The target is an ATP-cone domain-containing protein from a bacterium: MKKVIKRKGYEEEFNPEKIKIALEKASRDAGETQIFRIVEDVSRIALEFCEDKEIIDSQDIREVILSYLQDKYPKVYQAWIDYDKNIKNK

The starting binder is an antibody Fv: VH: QVQLKQSGPGLVAPSQSLSITCTVSGFTLTMYNVSWVRQPPGKGLEWLGVIKLYGLTDYNSALKSRLTISKDNSKSQVFLKMNSLQSEDTARYYCASEKHGDHRLKYWGQGTSVTVSA VL: DVLMTQSPLSLPVSLGDQASISCRSSQSLLDSKGNNLLEWYLQKPGQSPKLLIYKASNRASGVPNRFSGSGSGTDFTLKISRVEAEDLGVYYCFQSNQYPQTFGGGTKLEIK

In silico complex, binder last:
């Protein structure tokens, strides 16, 4: 069981549901109709990234997901980045 | 199975450019950083540079003006270009990779022997 | 740039001996998370370098436990408890804490 999110130097269980929810929202905002495929692809990429890691930095996971989206689903990538900016400004 | 396969010329004339391609399989370039390392005959390893997830690069300070590292994620290829070659650039050139955040170059290409004829 | 200094440059041994290789960096290799970003590689004749140790003390997969890494900050050591013929080659330390990343000069482990 792969675990650990480190934002402020402490550990917690990896929560893929938060990623899925954010991804579904970004996909809808981008007008993307292949939401199930995008979620499945990102989940596969995240699992592959974590495969041989005992402790996983949440920033590293986020960067890998965004790198994949930038390459394969650029409109979803942009929607995610726009959402992040909006949240941070609040 | 992770593999890094290298291609490129073995013999280069002085003042010309070197181009080496590193083709990767078994992982996606969107989650790995790829570094280039060279080794002159009978000498030690020298780090040349890295290309990271978003295409950002960092280079060896002494060689920065002559180096370009680029990649094509869709073709699973990373490219090293070095300009203005001299005899001192004779070396075996390696590509090597690590998962983002790992700080360990786990996978290495077979190396490309490059000779700059005097 | 971070200067990496290895000693000795050449280490002649008999099979079964303990071997110890030193690596010193000109700057601390501790990152903000408390990791020492120092790696050890072995290069056997005619082969690509092979990762032995990462983050100063963690053995890579498949590396025998006779290899151990230790140290912190600027001073690091690789030890081989009982040298075998397959351990012969050139050992390099490598810092991955700052760009440009840098190798040490190498230590050749060879038979007396």
């Amino acid at each position: 069981m792969k675990k650990v999110i480190k934002r402020k130097g402490y550990e917690e269980e990896f929560n893929p549901e938060k990623i899925k929810i954010a991804l579904e929202k970004a996909s809808r905002d981008a007008g993307e109709t292949q939401i199930f495929r995008i979620v499945e692809d990102v989940s596969r990429i995240a699992l592959e990234f974590c495969e041989d890691k005992e402790i996983i930095d949440s920033q590293d996971i986020r960067e890998v997901i965004l790198s994949y989206l930038q390459d394969k689903y650029p409109k979803v990538y942009q929607a995610w980045i726009d959402y992040d900016k909006n949240i941070k400004n609040k | 199975q992770v593999q890094l396969k290298q291609s490129g010329p073995g013999l280069v004339a002085p003042s010309q450019s070197l181009s080496i391609t590193c083709t990767v399989s078994g992982f996606t370039l969107t989650m790995y950083n790829v570094s280039w390392v060279r080794q002159p005959p009978g000498k030690g390893l020298e780090w040349l540079g890295v290309i990271k997830l978003y295409g950002l690069t960092d280079y060896n300070s002494a060689l920065k003006s002559r180096l370009t590292i680029s990649k094509d994620n869709s073709k699973s290829q990373v490219f090293l270009k070095m300009n203005s070659l001299q005899s001192e650039d004779t070396a075996r050139y390696y590509c090597a990779s690590e998962k983002h955040g790992d700080h360990r170059l786990k996978y290495w290409g077979q190396g490309t022997s490059v000779t700059v004829s005097a | 740039d971070v200067l990496m200094t290895q000693s000795p440059l050449s280490l002649p041994v008999s099979l079964g001996d303990q071997a110890s290789i030193s690596c010193r960096s000109s700057q601390s290799l501790l990152d903000s998370k408390g990791n020492n970003l120092l790696e050890w590689y072995l290069q056997k004749p005619g082969q690509s370098p092979k990762l032995l140790i990462y983050k100063a003390s963690n053995r890579a997969s498949g590396v025998p436990n006779r290899f151990s890494g230790s140290g912190s900050g600027t001073d690091f050591t690789l030890k081989i408890s009982r040298v075998e013929a397959e351990d012969l080659g050139v050992y390099y330390c490598f810092q991955s804490n700052q760009y440009p990343q840098t190798f040490g000069g190498g230590t050749k482990l060879e038979i007396k």

The site is mostly helical, spanning target I45 to F49 and D60 to K72, with D52 and K53 in a loop and D57 on a strand. Heavy T30 and M31 in CDR-H1 and heavy L53 and Y54 in CDR-H2 lie against the helices. Heavy K99, H100 and D102 in CDR-H3 meet the loop and nearby helical residues, while light K33 in CDR-L1 pairs with target D57. Binder residues are labelled heavy or light and numbered sequentially along each chain. All structures and outcomes here are model predictions, and experiments might show something different.

Heavy T30->F is, in summary, a large predicted improvement. The threonine rests against target S67, Y68 and D71, and the phenylalanine keeps the same neighbours, probably covering them more fully with its broad ring. Backbone hydrogen bonds from heavy positions 30 and 53 to target S67 drop out, while heavy H100 gains contact with target V64. The substitution is carried forward.

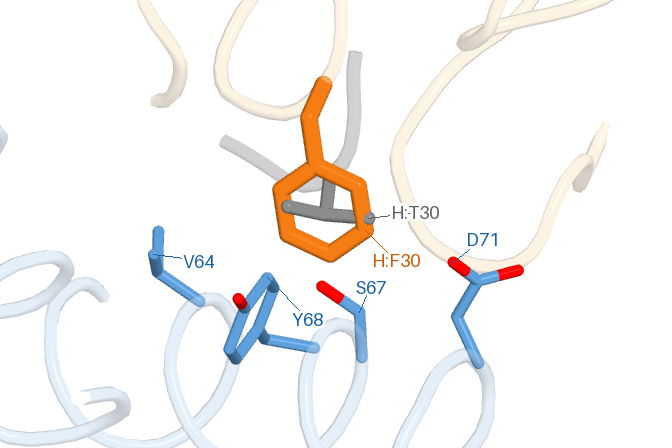
Heavy T30->F, with the old side chain in gray, the new one in orange, and target V64, S67, Y68 and D71 in blue. These views use one predicted model apiece and draw its polar contacts as dashes; the description keeps to bonds found in a majority of the models.

The heavy H100->D + light K33->E variant is predicted to be a far worse binder than the best design so far. Heavy H100 had hydrogen-bonded to target E63 beside D60, and light K33 had formed a salt bridge with target D57. The variant cannot be placed reliably on the target. Repulsion between the new carboxylates and these acidic residues is a likely cause, though neither substitution can be blamed alone. Both are dropped.

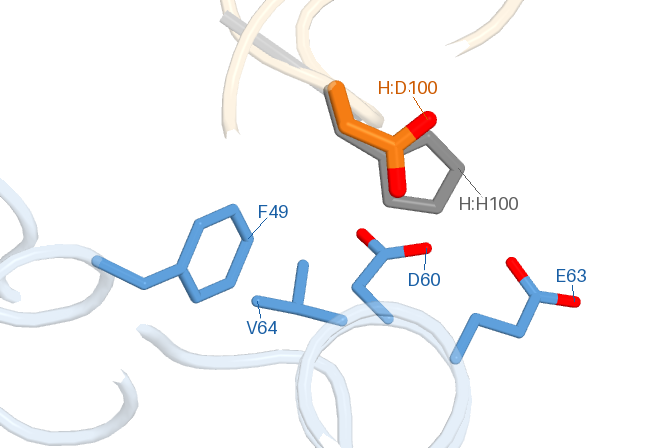
Heavy H100->D, laid onto the earlier design's pose, near target F49, D60, E63 and V64.

Per the model, heavy H100->Y probably leaves recognition of the target intact. Tyrosine keeps the histidine's contacts with target D60, E63 and V64 and reaches F49, but gives up the hydrogen bond to E63. Heavy Y54 gains hydrogen bonds to target E63 and S67, which may compensate. With no clear gain, histidine stays.

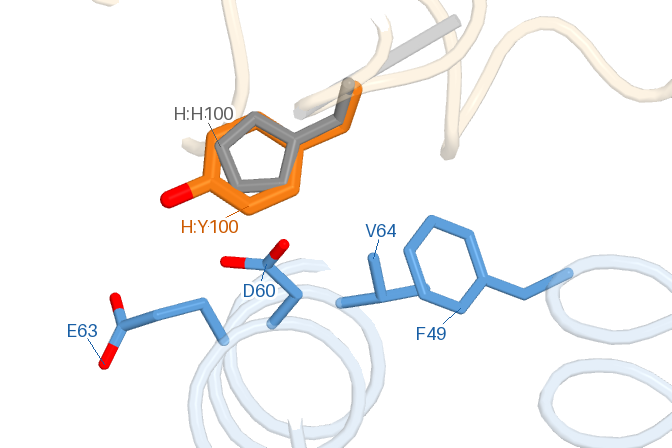
Heavy H100->Y among target F49, D60, E63 and V64.

If the binder takes on heavy K99->I, its engagement with the target will likely be impaired. Lysine lies along target F49, hydrogen-bonds to the backbone of E48 and F49, and forms a salt bridge with D52. Isoleucine retains only the F49 contact, and heavy H100 loses its bond to target E63. New contacts, including heavy F27 against target R44 and I45, apparently cannot replace the charged tip. Lysine is kept.

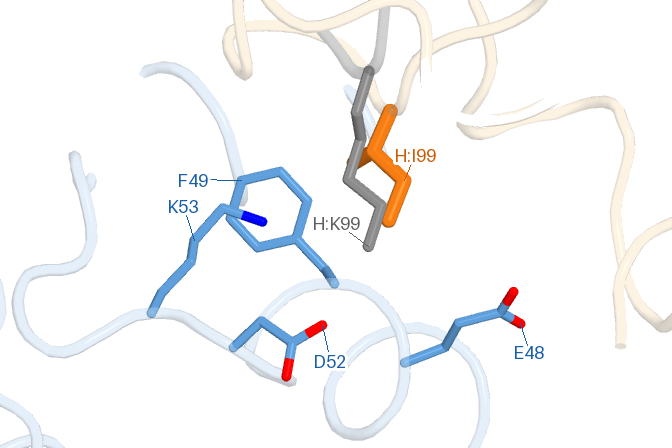
Heavy K99->I beside target E48, F49, D52 and K53.

Variant heavy Y54->L + light N97->L has higher predicted affinity than the best design so far. Heavy L54 keeps the tyrosine's contacts with target L66 and S67 but lets go of Q70. The backbones of heavy F30 and L53 regain hydrogen bonds to target S67, so the smaller side chain may let the loops settle. Light position 97, in CDR-L3, has no lasting target contact before or after, but its contribution cannot be separated out. Both substitutions are carried forward.

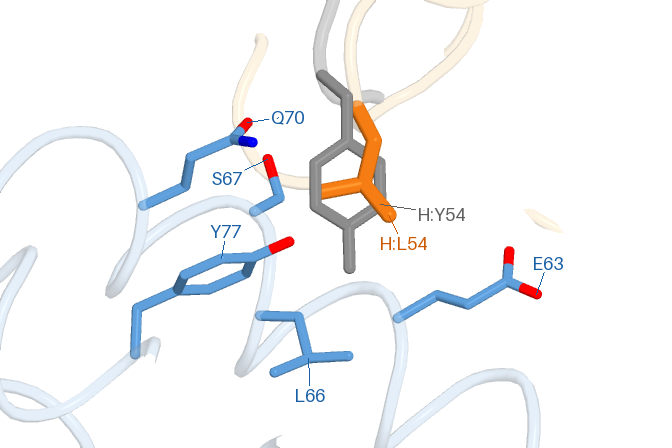
Heavy Y54->L with target E63, L66, S67, Q70 and Y77.

For heavy F30->D + heavy L53->I, the computed verdict is a loss. Aspartate still meets target Y68 and D71, but it loses K72 and brings a negative charge close to D71. Isoleucine preserves the leucine's contacts with target E63 and V64 and adds packing against S67. The charge clash and missing ring are the likelier cause, although the pairing leaves that unproven. Neither is adopted.

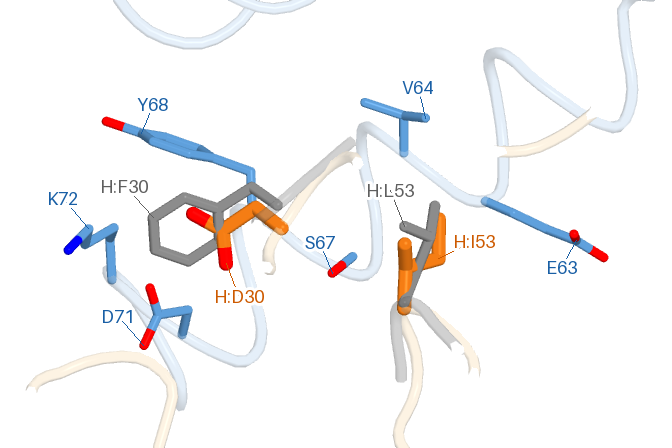
Heavy F30->D + heavy L53->I along target E63, V64, S67, Y68, D71 and K72.

Heavy H100->F amounts to a predicted setback. Phenylalanine stays against target D60 and E63, adding contact with F49 and a backbone hydrogen bond to K53, but it cannot make the histidine's bond to E63. Tyrosine also lost that bond and was tolerated, albeit in an earlier design, so the bond alone is an incomplete explanation. This acidic patch may prefer a ring with some polarity. Histidine remains.

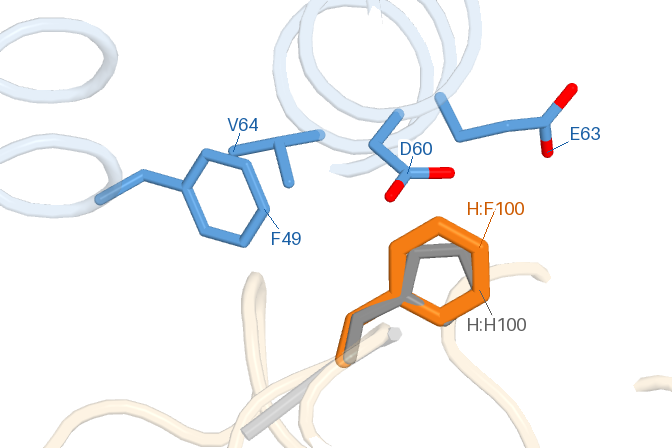
Heavy H100->F facing target F49, D60, E63 and V64.

Against this target, the heavy L53->H + heavy K99->P variant is modelled as a far worse binder than the best design so far. Leucine had covered target E63 and V64, while lysine had held target F49 and D52. No dependable pose emerges, so the new contacts are unknown. Proline removes the charge and may distort CDR-H3, and histidine may fit poorly in the leucine's place. The pair is discarded.

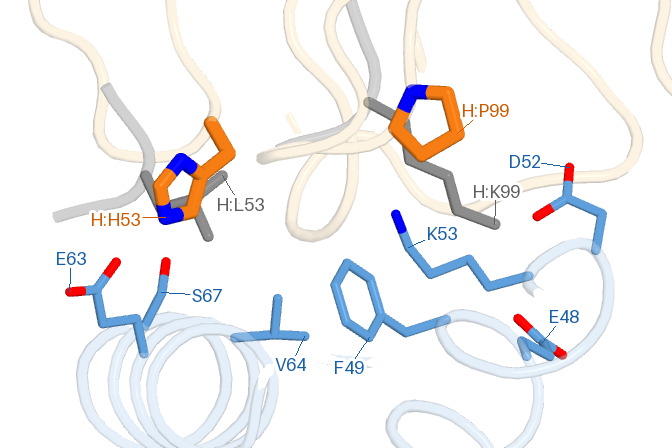
Heavy L53->H + heavy K99->P with target E48, F49, D52, K53, E63, V64 and S67.

According to the model, light K33->Q probably preserves recognition. The salt bridge to target D57 gives way to a glancing contact, which suggests that this ion pair adds little, as is common for charges exposed to water. The design keeps lysine.

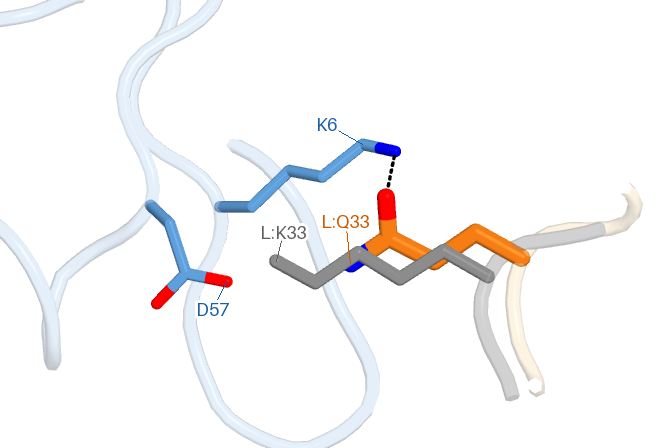
Light K33->Q near target K6 and D57.

With heavy F30->V, engagement with the target will likely be about the same. Valine keeps the backbone hydrogen bond to target S67 and the contacts with Y68 and D71, but falls short of K72. Heavy H100 gains a backbone bond to target K53, perhaps offsetting that loss. Phenylalanine stays.

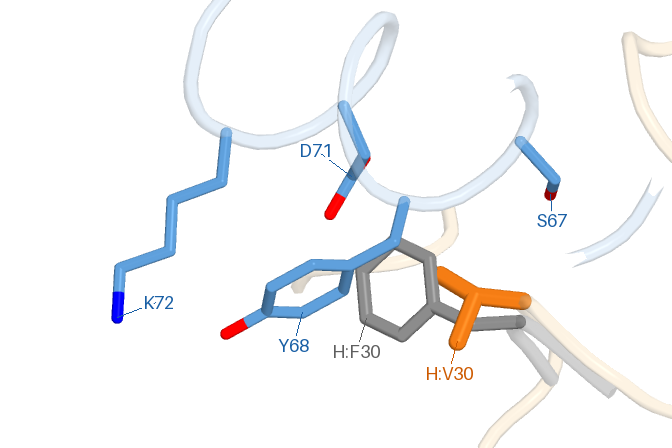
Heavy F30->V against target S67, Y68, D71 and K72.

Variant heavy M31->I shows higher computed affinity than the best design so far. Both side chains touch target E48 and F49, but isoleucine trades V64 for I45. Its branched, less flexible shape may suit the hydrophobic patch formed by target I45 and F49. Next door, heavy F30 exchanges its backbone bond to target S67 for packing against that residue. The substitution is carried forward.

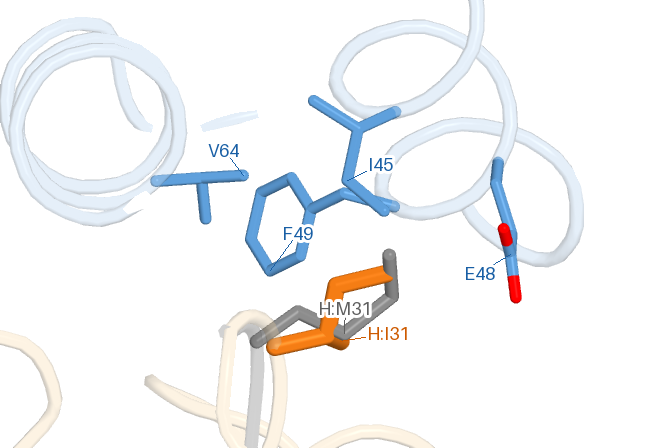
Heavy M31->I among target I45, E48, F49 and V64.

On heavy F30->Y, the predicted verdict is neutral. The phenylalanine now touches target I45 as well as S67, Y68, D71 and K72. Tyrosine loses I45 but adds a hydrogen bond to D71 and a backbone bond to S67, apparently an even exchange. Phenylalanine is retained.

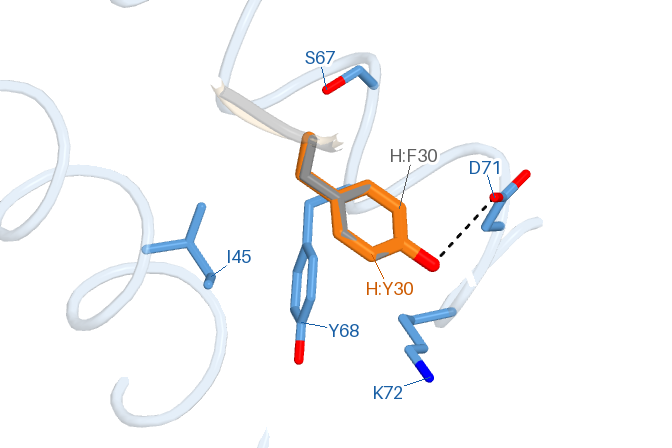
Heavy F30->Y beside target I45, S67, Y68, D71 and K72.

Heavy F30->V, this time alongside heavy I31, comes out as a predicted setback. Valine holds target S67, Y68 and D71 but reaches neither I45 nor K72. The same substitution was neutral alongside heavy M31, when the ring had no contact with target I45 to lose. A change next door seems to have made the larger side chain more valuable, and valine is not adopted.

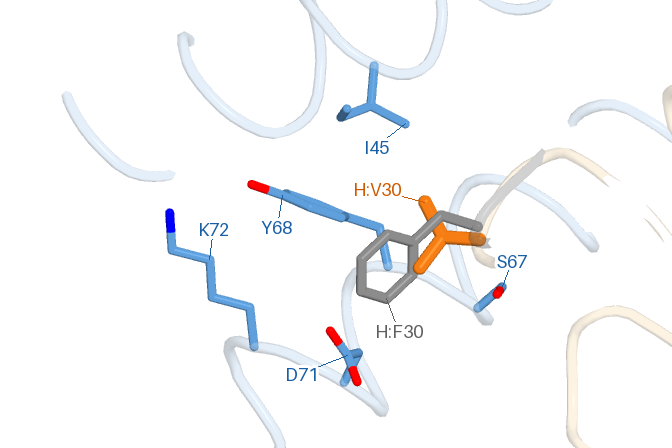
Heavy F30->V with target I45, S67, Y68, D71 and K72.

The heavy F30->R variant is expected to bind far worse than the best design so far. Arginine forms a salt bridge with target D71, but of the ring's packing partners it keeps only Y68. Heavy I31 also loses target I45, and heavy L53 loses target E63. A matching charge appears to be a poor trade for broad nonpolar contact here, and the variant is dropped.

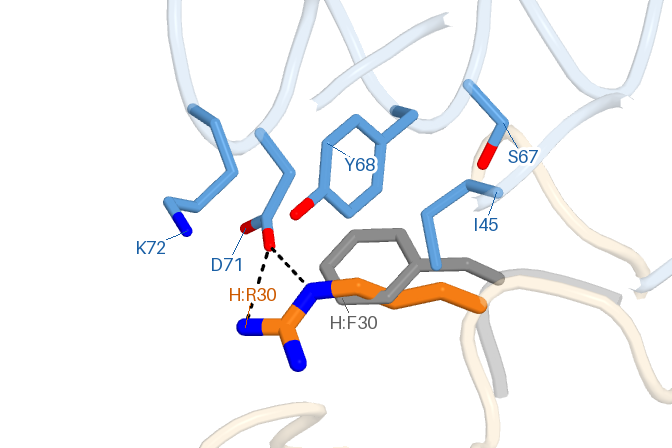
Heavy F30->R near target I45, S67, Y68, D71 and K72.

Per the model, heavy L53->Y + heavy G101->L probably impairs recognition severely. Tyrosine keeps target V64 but loses the leucine's contact with E63 and its backbone bond to S67. In CDR-H3, the glycine only grazed target D60, whereas the new leucine lies against target K53. Heavy I31, L54 and K99 each lose an interaction too, suggesting that added bulk at one or both positions shifts the binder. Neither substitution is kept.

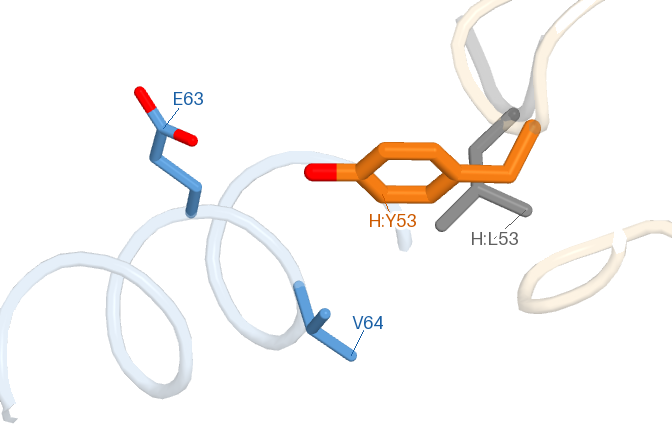
Heavy L53->Y, with the old binder laid onto the new pose, beside target E63 and V64.

The best design overall carries heavy T30->F + heavy M31->I + heavy Y54->L + light N97->L. It is predicted to bind far better than the start, with a confidently modelled interface: VH: QVQLKQSGPGLVAPSQSLSITCTVSGFTLFIYNVSWVRQPPGKGLEWLGVIKLLGLTDYNSALKSRLTISKDNSKSQVFLKMNSLQSEDTARYYCASEKHGDHRLKYWGQGTSVTVSA VL: DVLMTQSPLSLPVSLGDQASISCRSSQSLLDSKGNNLLEWYLQKPGQSPKLLIYKASNRASGVPNRFSGSGSGTDFTLKISRVEAEDLGVYYCFQSLQYPQTFGGGTKLEIK

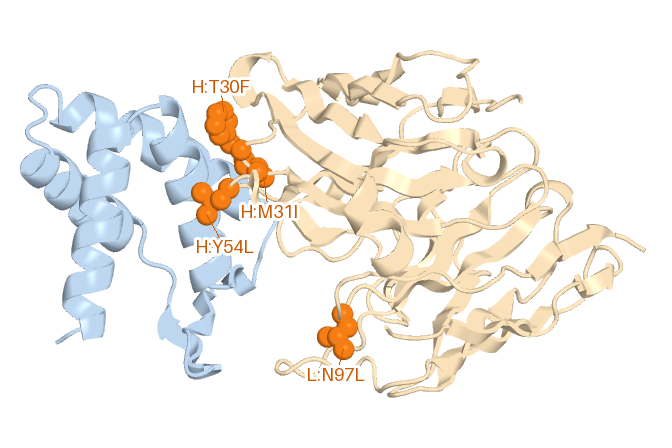
The final complex, with the target in pale blue, the binder in pale orange, and side chains that differ from the start as orange spheres.

The predictions favor a binder whose heavy chain lays nonpolar side chains on the target's helices and meets its acidic residues with polar ones. Heavy position 30 does best with an aromatic ring, F or Y, over target Y68, D71 and K72, next to isoleucine at heavy 31 against target I45 and F49. Leucines suit heavy 53 and 54 along target E63 to S67, though both positions were changed only in pairs. Heavy 99 favors lysine for target D52 and the nearby backbone, and heavy 100 favors a polar ring, histidine or possibly tyrosine, beside target D60 and E63. Light 33 accepts lysine or glutamine.

The predictions argue against arginine at heavy 30, valine there once heavy I31 is present, isoleucine at heavy 99 and phenylalanine at heavy 100. On the less direct evidence of paired substitutions, they also disfavor acidic residues facing target D57, D60, E63 or D71, proline at heavy 99, rings at heavy 53 and added bulk at heavy 101.